The target was the carph-isopro domain-containing protein from Paracoccus.

Target sequence: MTYAHRIIQKFGGVRAAAAACRKAPSTVQGWKDRGSIPDAEKPLVLAAAIRNGIAISRDDFWPIDSTTSEDAA

Starting nanobody, numbered sequentially along the chain: QVQLVESGGGLVQAGDSLRLSCAASGRTFSLDRMGWFRQAPGKERERVASISLRTGSTDYADSVKGRFTISRDNAKRTLYLQMNTLKPEDTAVYYCAAFDILLRNYWGQGTQVTVSS

The predicted pose of the binder on its target:
Amino acid sequence: MTYAHRIIQKFGGVRAAAAACRKAPSTVQGWKDRGSIPDAEKPLVLAAAIRNGIAISRDDFWPIDSTTSEDAA
Amino acid sequence: QVQLVESGGGLVQAGDSLRLSCAASGRTFSLDRMGWFRQAPGKERERVASISLRTGSTDYADSVKGRFTISRDNAKRTLYLQMNTLKPEDTAVYYCAAFDILLRNYWGQGTQVTVSS
Repeated sequence: MTYAHRIIQKFGGVRAAAAACRKAPSTVQGWKDRGSIPDAEKPLVLAAAIRNGIAISRDDFWPIDSTTSEDAA
Repeated sequence: QVQLVESGGGLVQAGDSLRLSCAASGRTFSLDRMGWFRQAPGKERERVASISLRTGSTDYADSVKGRFTISRDNAKRTLYLQMNTLKPEDTAVYYCAAFDILLRNYWGQGTQVTVSS
């Protein structure tokens, strides 16, 4: 699972992430499909997570395709 | 805008120590976090250690706790990884990585560490 997919899931999916980030759902779907969030959008996504009480930190943006660190259940 | 260059890798025997260095150049004043990652052949890249440049807070993977120490030299913009009591399972390409305050990430080219028994 890519970091972009993981972050979007923490928001509750593409529609929820789009609403929180004030982006079109198609824009957020693009992030999920590519497995990356554009650098210009990353601070906005983090700010949206903070405003909405979603447990996303700076470490969630490392492009590591693993569940080994902060994502381990 | 930020370049990271690793050095200090090599071939050592189990039980040996090795210190890796990562020289940062460019617009390094905006960096927020730095860390070391590694990737063994056929495995996913994993976090080894990280440090906040703002607070000095460190974090380590369980597999290296007590053996590896991350540190930095503020004056030289250099990140270090002191690796003690090396084991064959520590064999990997080690990467230096950084985030800036805008969450842009930067990676070095990697340095090979090989630990033979």

All structures and binding effects described here were computed, and none was measured.

The binder was changed by L103->R, in CDR3, and the predicted result was weaker binding than the starting design, which remained the baseline. Leucine had packed against the target's K42, L46, R58 and F61 and made a backbone hydrogen bond to K42. Arginine could not be placed with confidence. A long, charged side chain probably suited this partly greasy, positively flanked patch poorly.

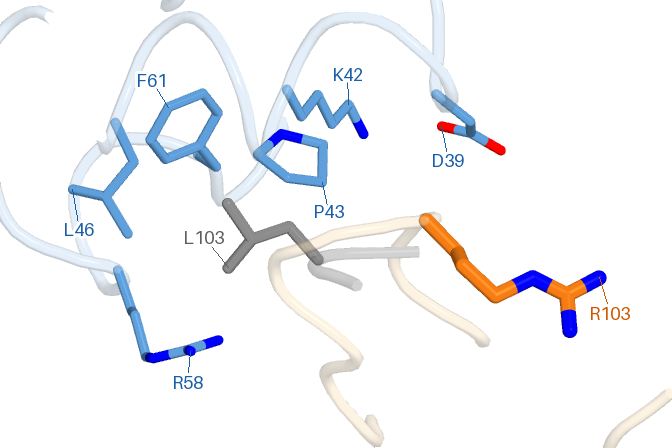
Binder change L103->R, overlaid on the earlier pose near target D39, K42, P43, L46, R58 and F61, with the old side chain gray, the new one orange and target residues blue. Throughout, dashed lines are the polar contacts of just the one model drawn; the text counts only contacts that most of the models share.

Variant L102->I, in CDR3, was predicted to preserve affinity and was not adopted. Leucine only grazed the target's D39, K42 and P43, and isoleucine did the same while also brushing R58. Binder W107 lost its packing against target W62, at no apparent net cost.

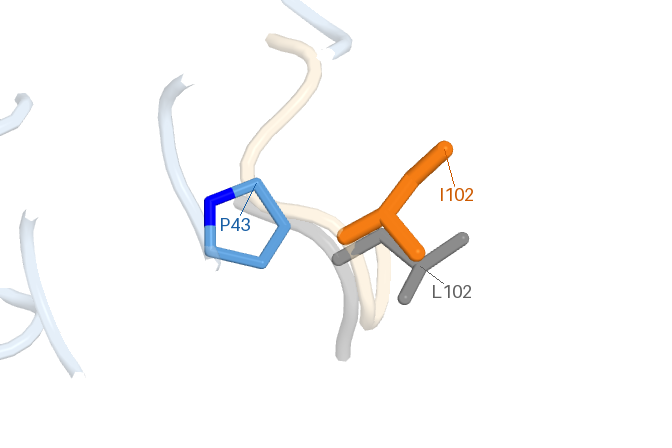
Binder change L102->I beside target P43.

With N105->T, in CDR3, the model indicated a binder likely tighter than the baseline. Asparagine had simply rested against target P63. Threonine kept that contact and added a hydrogen bond to target K42 and a backbone hydrogen bond to target D39.

The pose also shifted. Binder R33 gained packing against target W62 while binder W107 lost it, binder F37 moved from target I64 to P63, and binder D32 came near the like-charged target D59. The gain may have reflected both the new bonds and this reseating. T105 was carried forward.

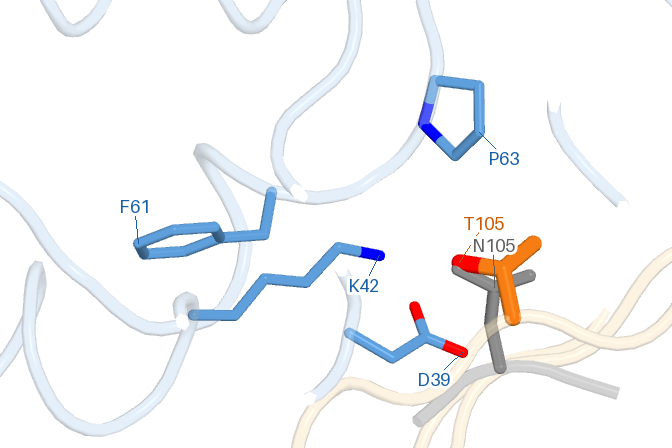
Binder change N105->T with target D39, K42, F61 and P63.

Under L103->V, the predicted affinity fell sharply, and leucine was kept. No reliable pose emerged for valine. Although also hydrophobic, it is shorter and branches next to the backbone, so it may have been unable to span the target's K42, L46, R58 and F61 as leucine did.

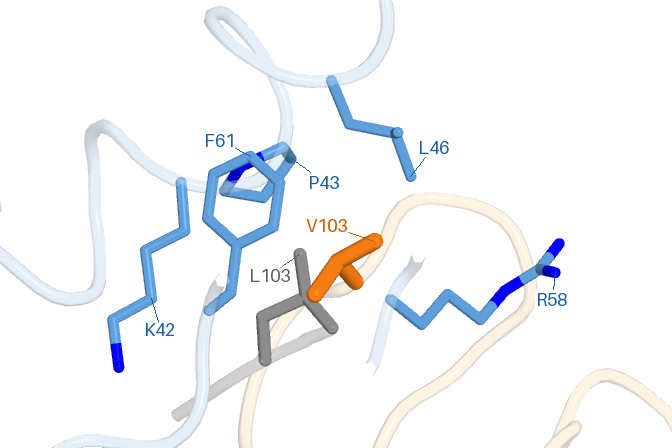
Binder change L103->V with target K42, P43, L46, R58 and F61.

Changing the binder by F99->R, in CDR3, enhanced predicted binding. Phenylalanine had packed against the target's R58, F61 and W62. Arginine kept the W62 contact, formed a salt bridge with D59 and hydrogen-bonded to the backbone of R58. Binder D32 also lost its unfavorable approach to target D59. These gains apparently outweighed the lost packing and the nearby positive charge of R58, and R99 joined the baseline.

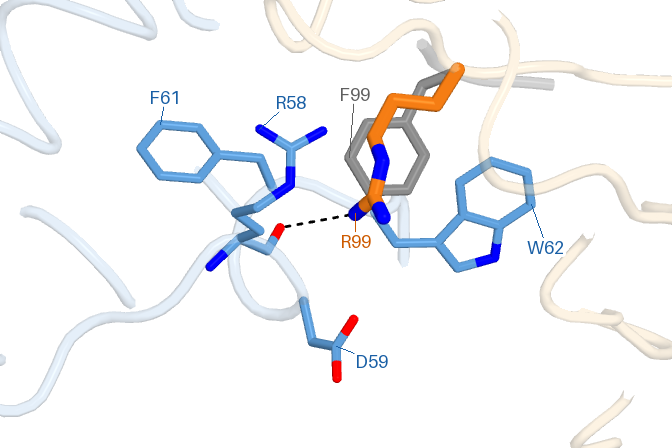
Binder change F99->R with target R58, D59, F61 and W62.

Variant R33->P, in CDR1, was predicted to lower affinity greatly and was dropped. Arginine had formed a salt bridge with target D59 and lain against target W62, whereas the proline variant had no dependable pose. Proline lacks both the charge and the reach for that role, and it may also have distorted the backbone.

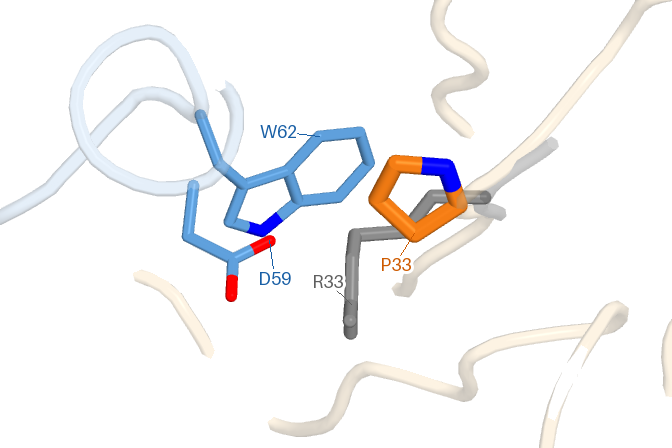
Binder change R33->P, overlaid on the earlier pose near target D59 and W62.

For L103->A, the prediction was a binder far looser than the baseline, so leucine stayed. The model could not settle on a binding arrangement. Alanine's lone methyl group would presumably have left bare most of the target surface that leucine covered, across K42, L46, R58 and F61.

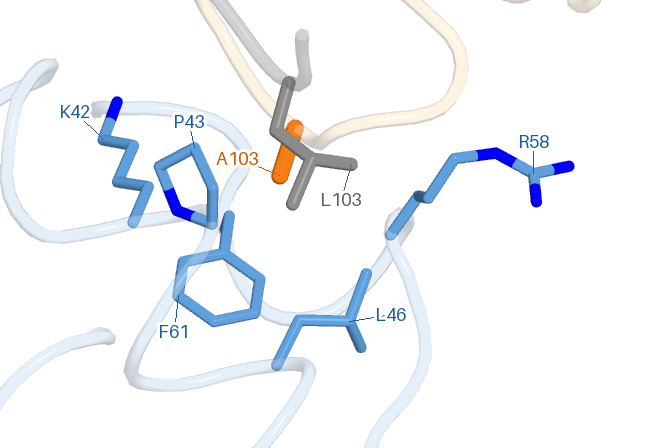
Binder change L103->A with target K42, P43, L46, R58 and F61.

Under S50->D, in CDR2, the computed affinity rose. Serine had only packed against target W62, while aspartate both packed against it and formed a hydrogen bond. Tryptophan's ring carries an NH donor, and giving it an acceptor plausibly explained the gain. D50 was carried forward.

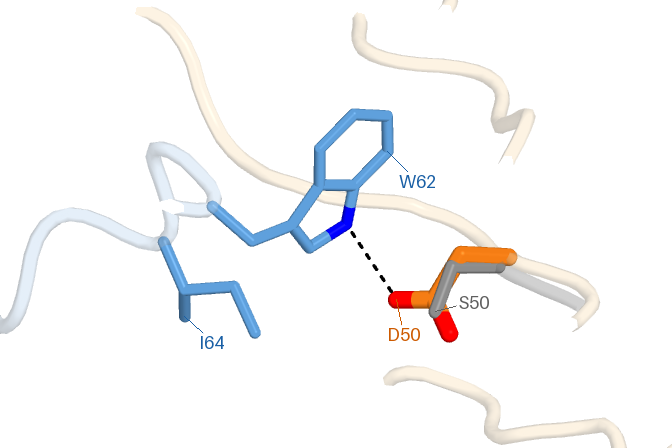
Binder change S50->D with target W62 and I64.

The binder was next changed by R104->S, in CDR3, and stronger binding was predicted. Both side chains lay against target D39, and arginine had made no salt bridge with it despite their opposite charges. Binder L103 regained packing against target L46, a contact that came and went between models. This hinted at a better-seated loop without clearly explaining the gain. S104 entered the baseline.

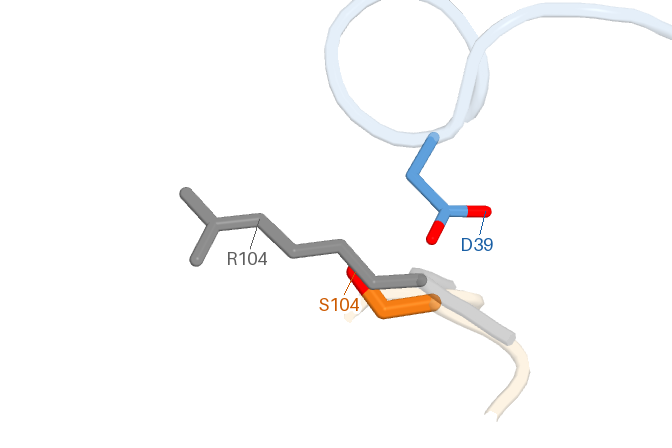
Binder change R104->S beside target D39.

Variant R99->Y was predicted to reduce affinity greatly, and arginine was retained. Tyrosine kept the hydrogen bond to the backbone of target R58 and packed against target F61 and W62. However, the salt bridge to target D59 became an ordinary hydrogen bond, and binder L103 lost its contact with target L46. Since arginine had also outperformed phenylalanine, charge pairing seemed to matter more here than aromatic packing.

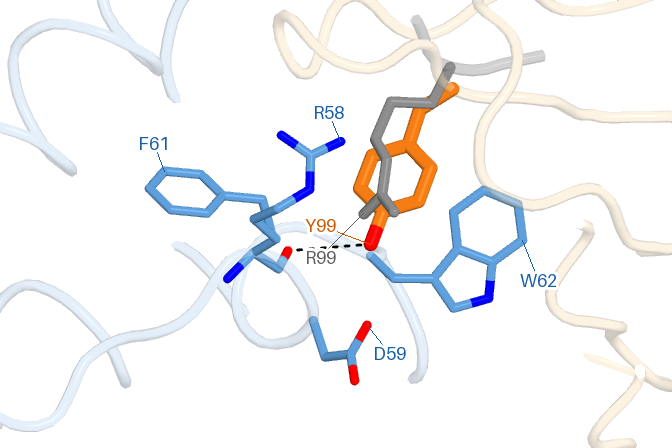
Binder change R99->Y with target R58, D59, F61 and W62.

With L103->N, the modelled binder was likely much looser than the baseline, which stood unchanged. Asparagine kept the backbone bond to target K42 and still lay against target R58, to which it added a hydrogen bond. It lost the packing against K42, L46 and F61, and binder T105 lost its bond to K42. One new polar contact apparently could not replace leucine's hydrophobic fit.

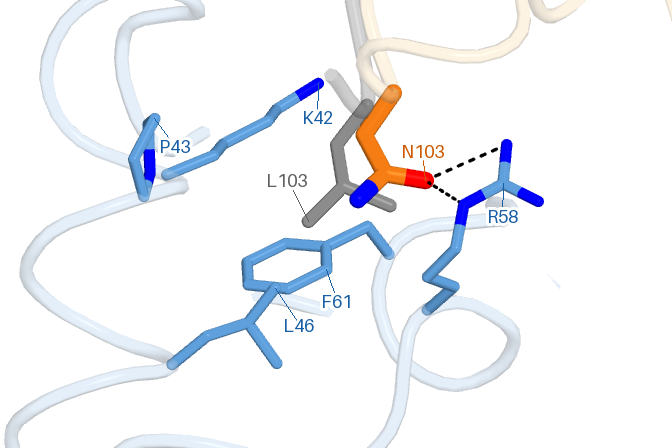
Binder change L103->N with target K42, P43, L46, R58 and F61.

Under D32->Y, in CDR1, the predicted affinity dropped steeply, and the change was discarded. Aspartate had formed a salt bridge with target R58, and with tyrosine the pose became uncertain. Losing the charge, adding a bulky ring, or both could have been responsible.

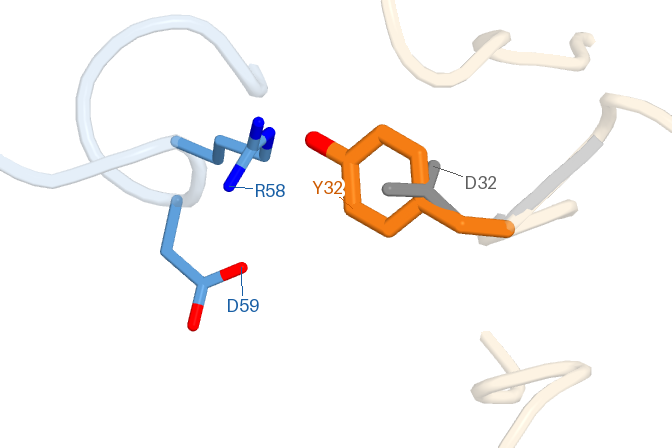
Binder change D32->Y with target R58 and D59.

Changing the binder by L103->E severely impaired predicted binding, so leucine remained. Glutamate might in principle have paired with target K42 or R58, but no trustworthy pose was found. Leucine had used those residues as packing surfaces, along with L46 and F61, and burying a charge among them was probably costly.

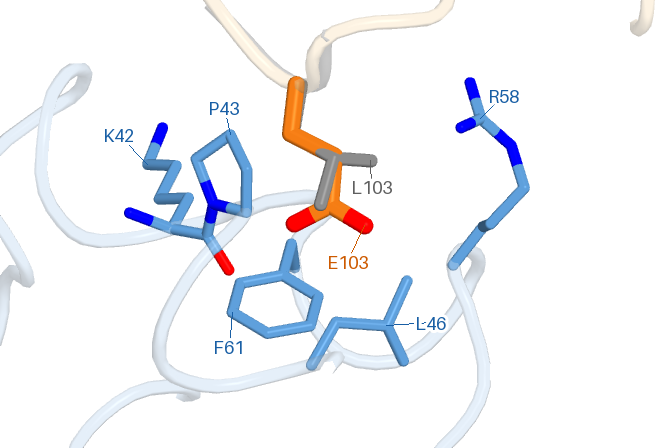
Binder change L103->E, overlaid on the earlier pose near target K42, P43, L46, R58 and F61.

Variant R33->K was predicted to enhance affinity and became the baseline. Lysine made the same salt bridge to target D59 and the same packing against target W62 as arginine, so the contacts did not explain the difference. Its slimmer tip may have fitted more easily near D59, which binder R99 also engaged.

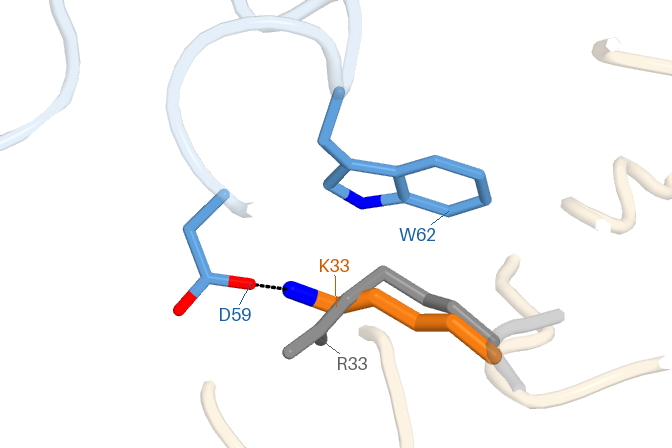
Binder change R33->K with target D59 and W62.

For L103->S, the prediction was a looser binder than the baseline, and leucine was again kept. Serine retained the backbone bond and packing with target K42 and hydrogen-bonded to target R58, but gave up the packing against L46, R58 and F61. Binder R99 also lost its bond to the R58 backbone. The missing hydrophobic contact was the likely cause, though it was unclear why the penalty was milder than for alanine or asparagine.

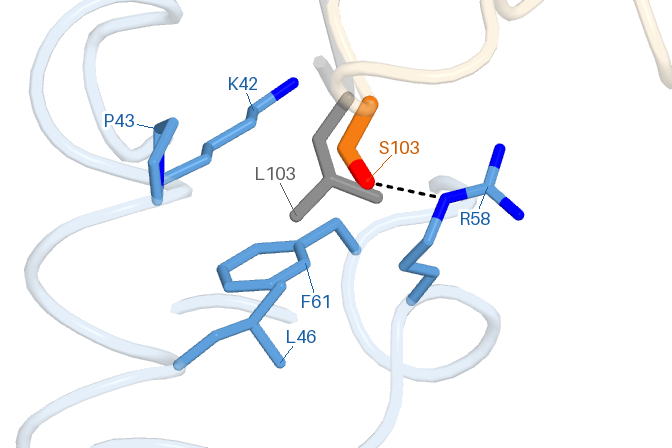
Binder change L103->S with target K42, P43, L46, R58 and F61.

Under T105->S, the computed affinity moved downward, so threonine stayed. Both residues made the backbone bond to target D39 and the hydrogen bond to target K42, leaving no visible contact to account for the loss. Threonine's extra methyl group may have helped hold the hydroxyl and backbone in position.

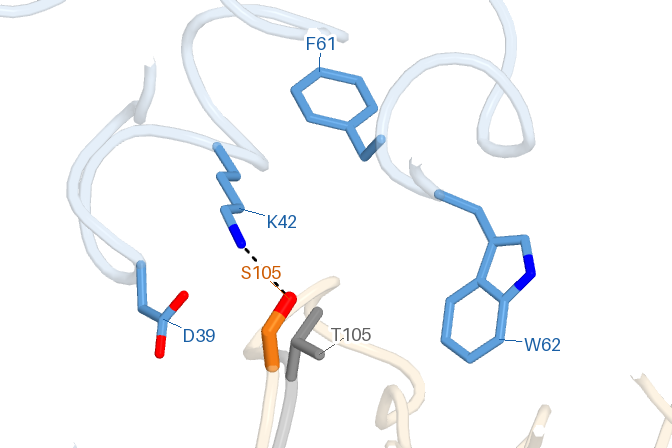
Binder change T105->S with target D39, K42, F61 and W62.

The binder was changed by I101->Y, in CDR3, with no net effect on predicted binding, and isoleucine was retained. Each residue reached target R58 through a backbone hydrogen bond. That bond needs no particular side chain, which probably explained the tolerance.

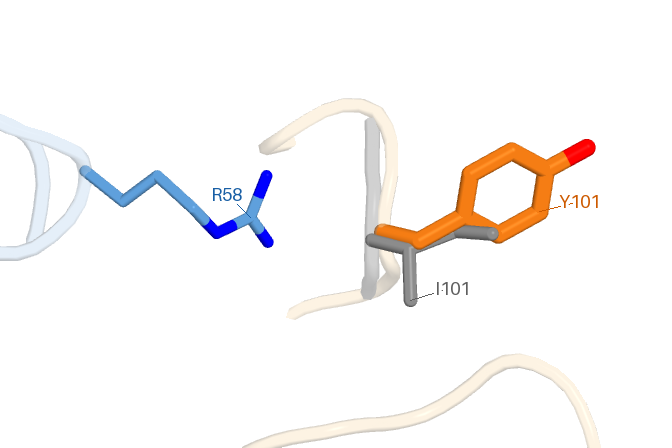
Binder change I101->Y beside target R58.

Variant L102->P was predicted to leave affinity about the same and was not taken up. Like leucine, proline only skimmed the target's D39 and P43, and binder A97 lost its packing against target W62 without evident penalty. Together with the isoleucine variant, this suggested that the side chain at 102 contributed little.

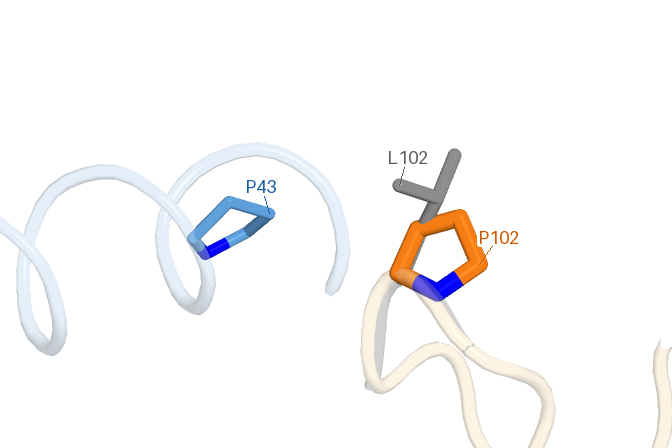
Binder change L102->P beside target P43.

With S104->K, the modelled binder was likely on par with the baseline, and serine stayed. Lysine lay against target D39 as serine had, without forming a salt bridge, while binder A97 lost its contact with target W62. Because lysine was tolerated, the earlier gain from replacing arginine was probably not simply a matter of removing positive charge.

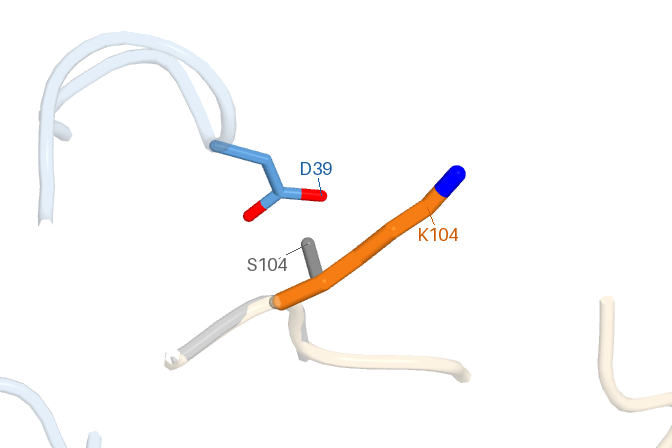
Binder change S104->K beside target D39.

The best design overall combined R33->K, S50->D, F99->R, R104->S and N105->T. It was predicted to bind far better than the starting nanobody, and its interface was modelled with confidence.

Final sequence: QVQLVESGGGLVQAGDSLRLSCAASGRTFSLDKMGWFRQAPGKERERVADISLRTGSTDYADSVKGRFTISRDNAKRTLYLQMNTLKPEDTAVYYCAARDILLSTYWGQGTQVTVSS

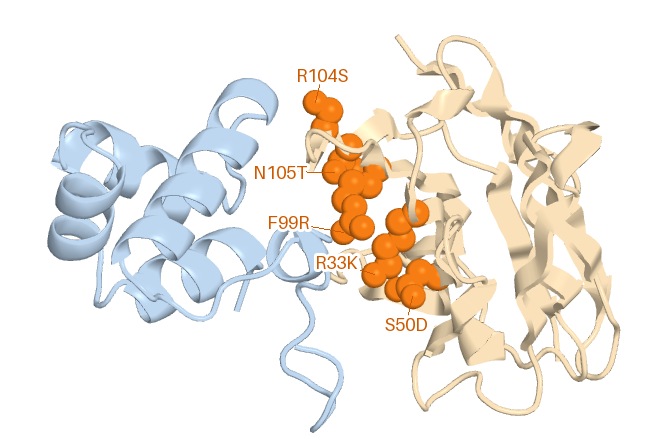
The whole final complex, with the target pale blue, the binder pale orange and the side chains that differ from the start as orange spheres.

The predictions favored a binder with leucine at 103, set against the target's K42, L46, R58 and F61. Every replacement tried there, whether smaller, polar or charged, did worse. They also favored complementary charges at the target's R58 and D59: binder D32 paired with R58, while binder K33 and R99 paired with D59. Tyrosine at 32, proline at 33 and aromatic rings at 99 were the choices to avoid.

Target W62 was surrounded by binder K33, F37, D50, A97 and R99, with aspartate preferred to serine at 50, apparently as a hydrogen-bond acceptor. Binder F37 and W107 covered target P63 and binder R47 lay against target I64, although these framework positions were never varied. At binder position 105, threonine, bonded to target D39 and K42, was preferred to both asparagine and serine.

Binder positions 100 and 101 held target R58 through their backbones, and 101 and 102 tolerated the side chains tried without gaining from them. At 104, the predictions favored serine over arginine and treated lysine as about equal to serine.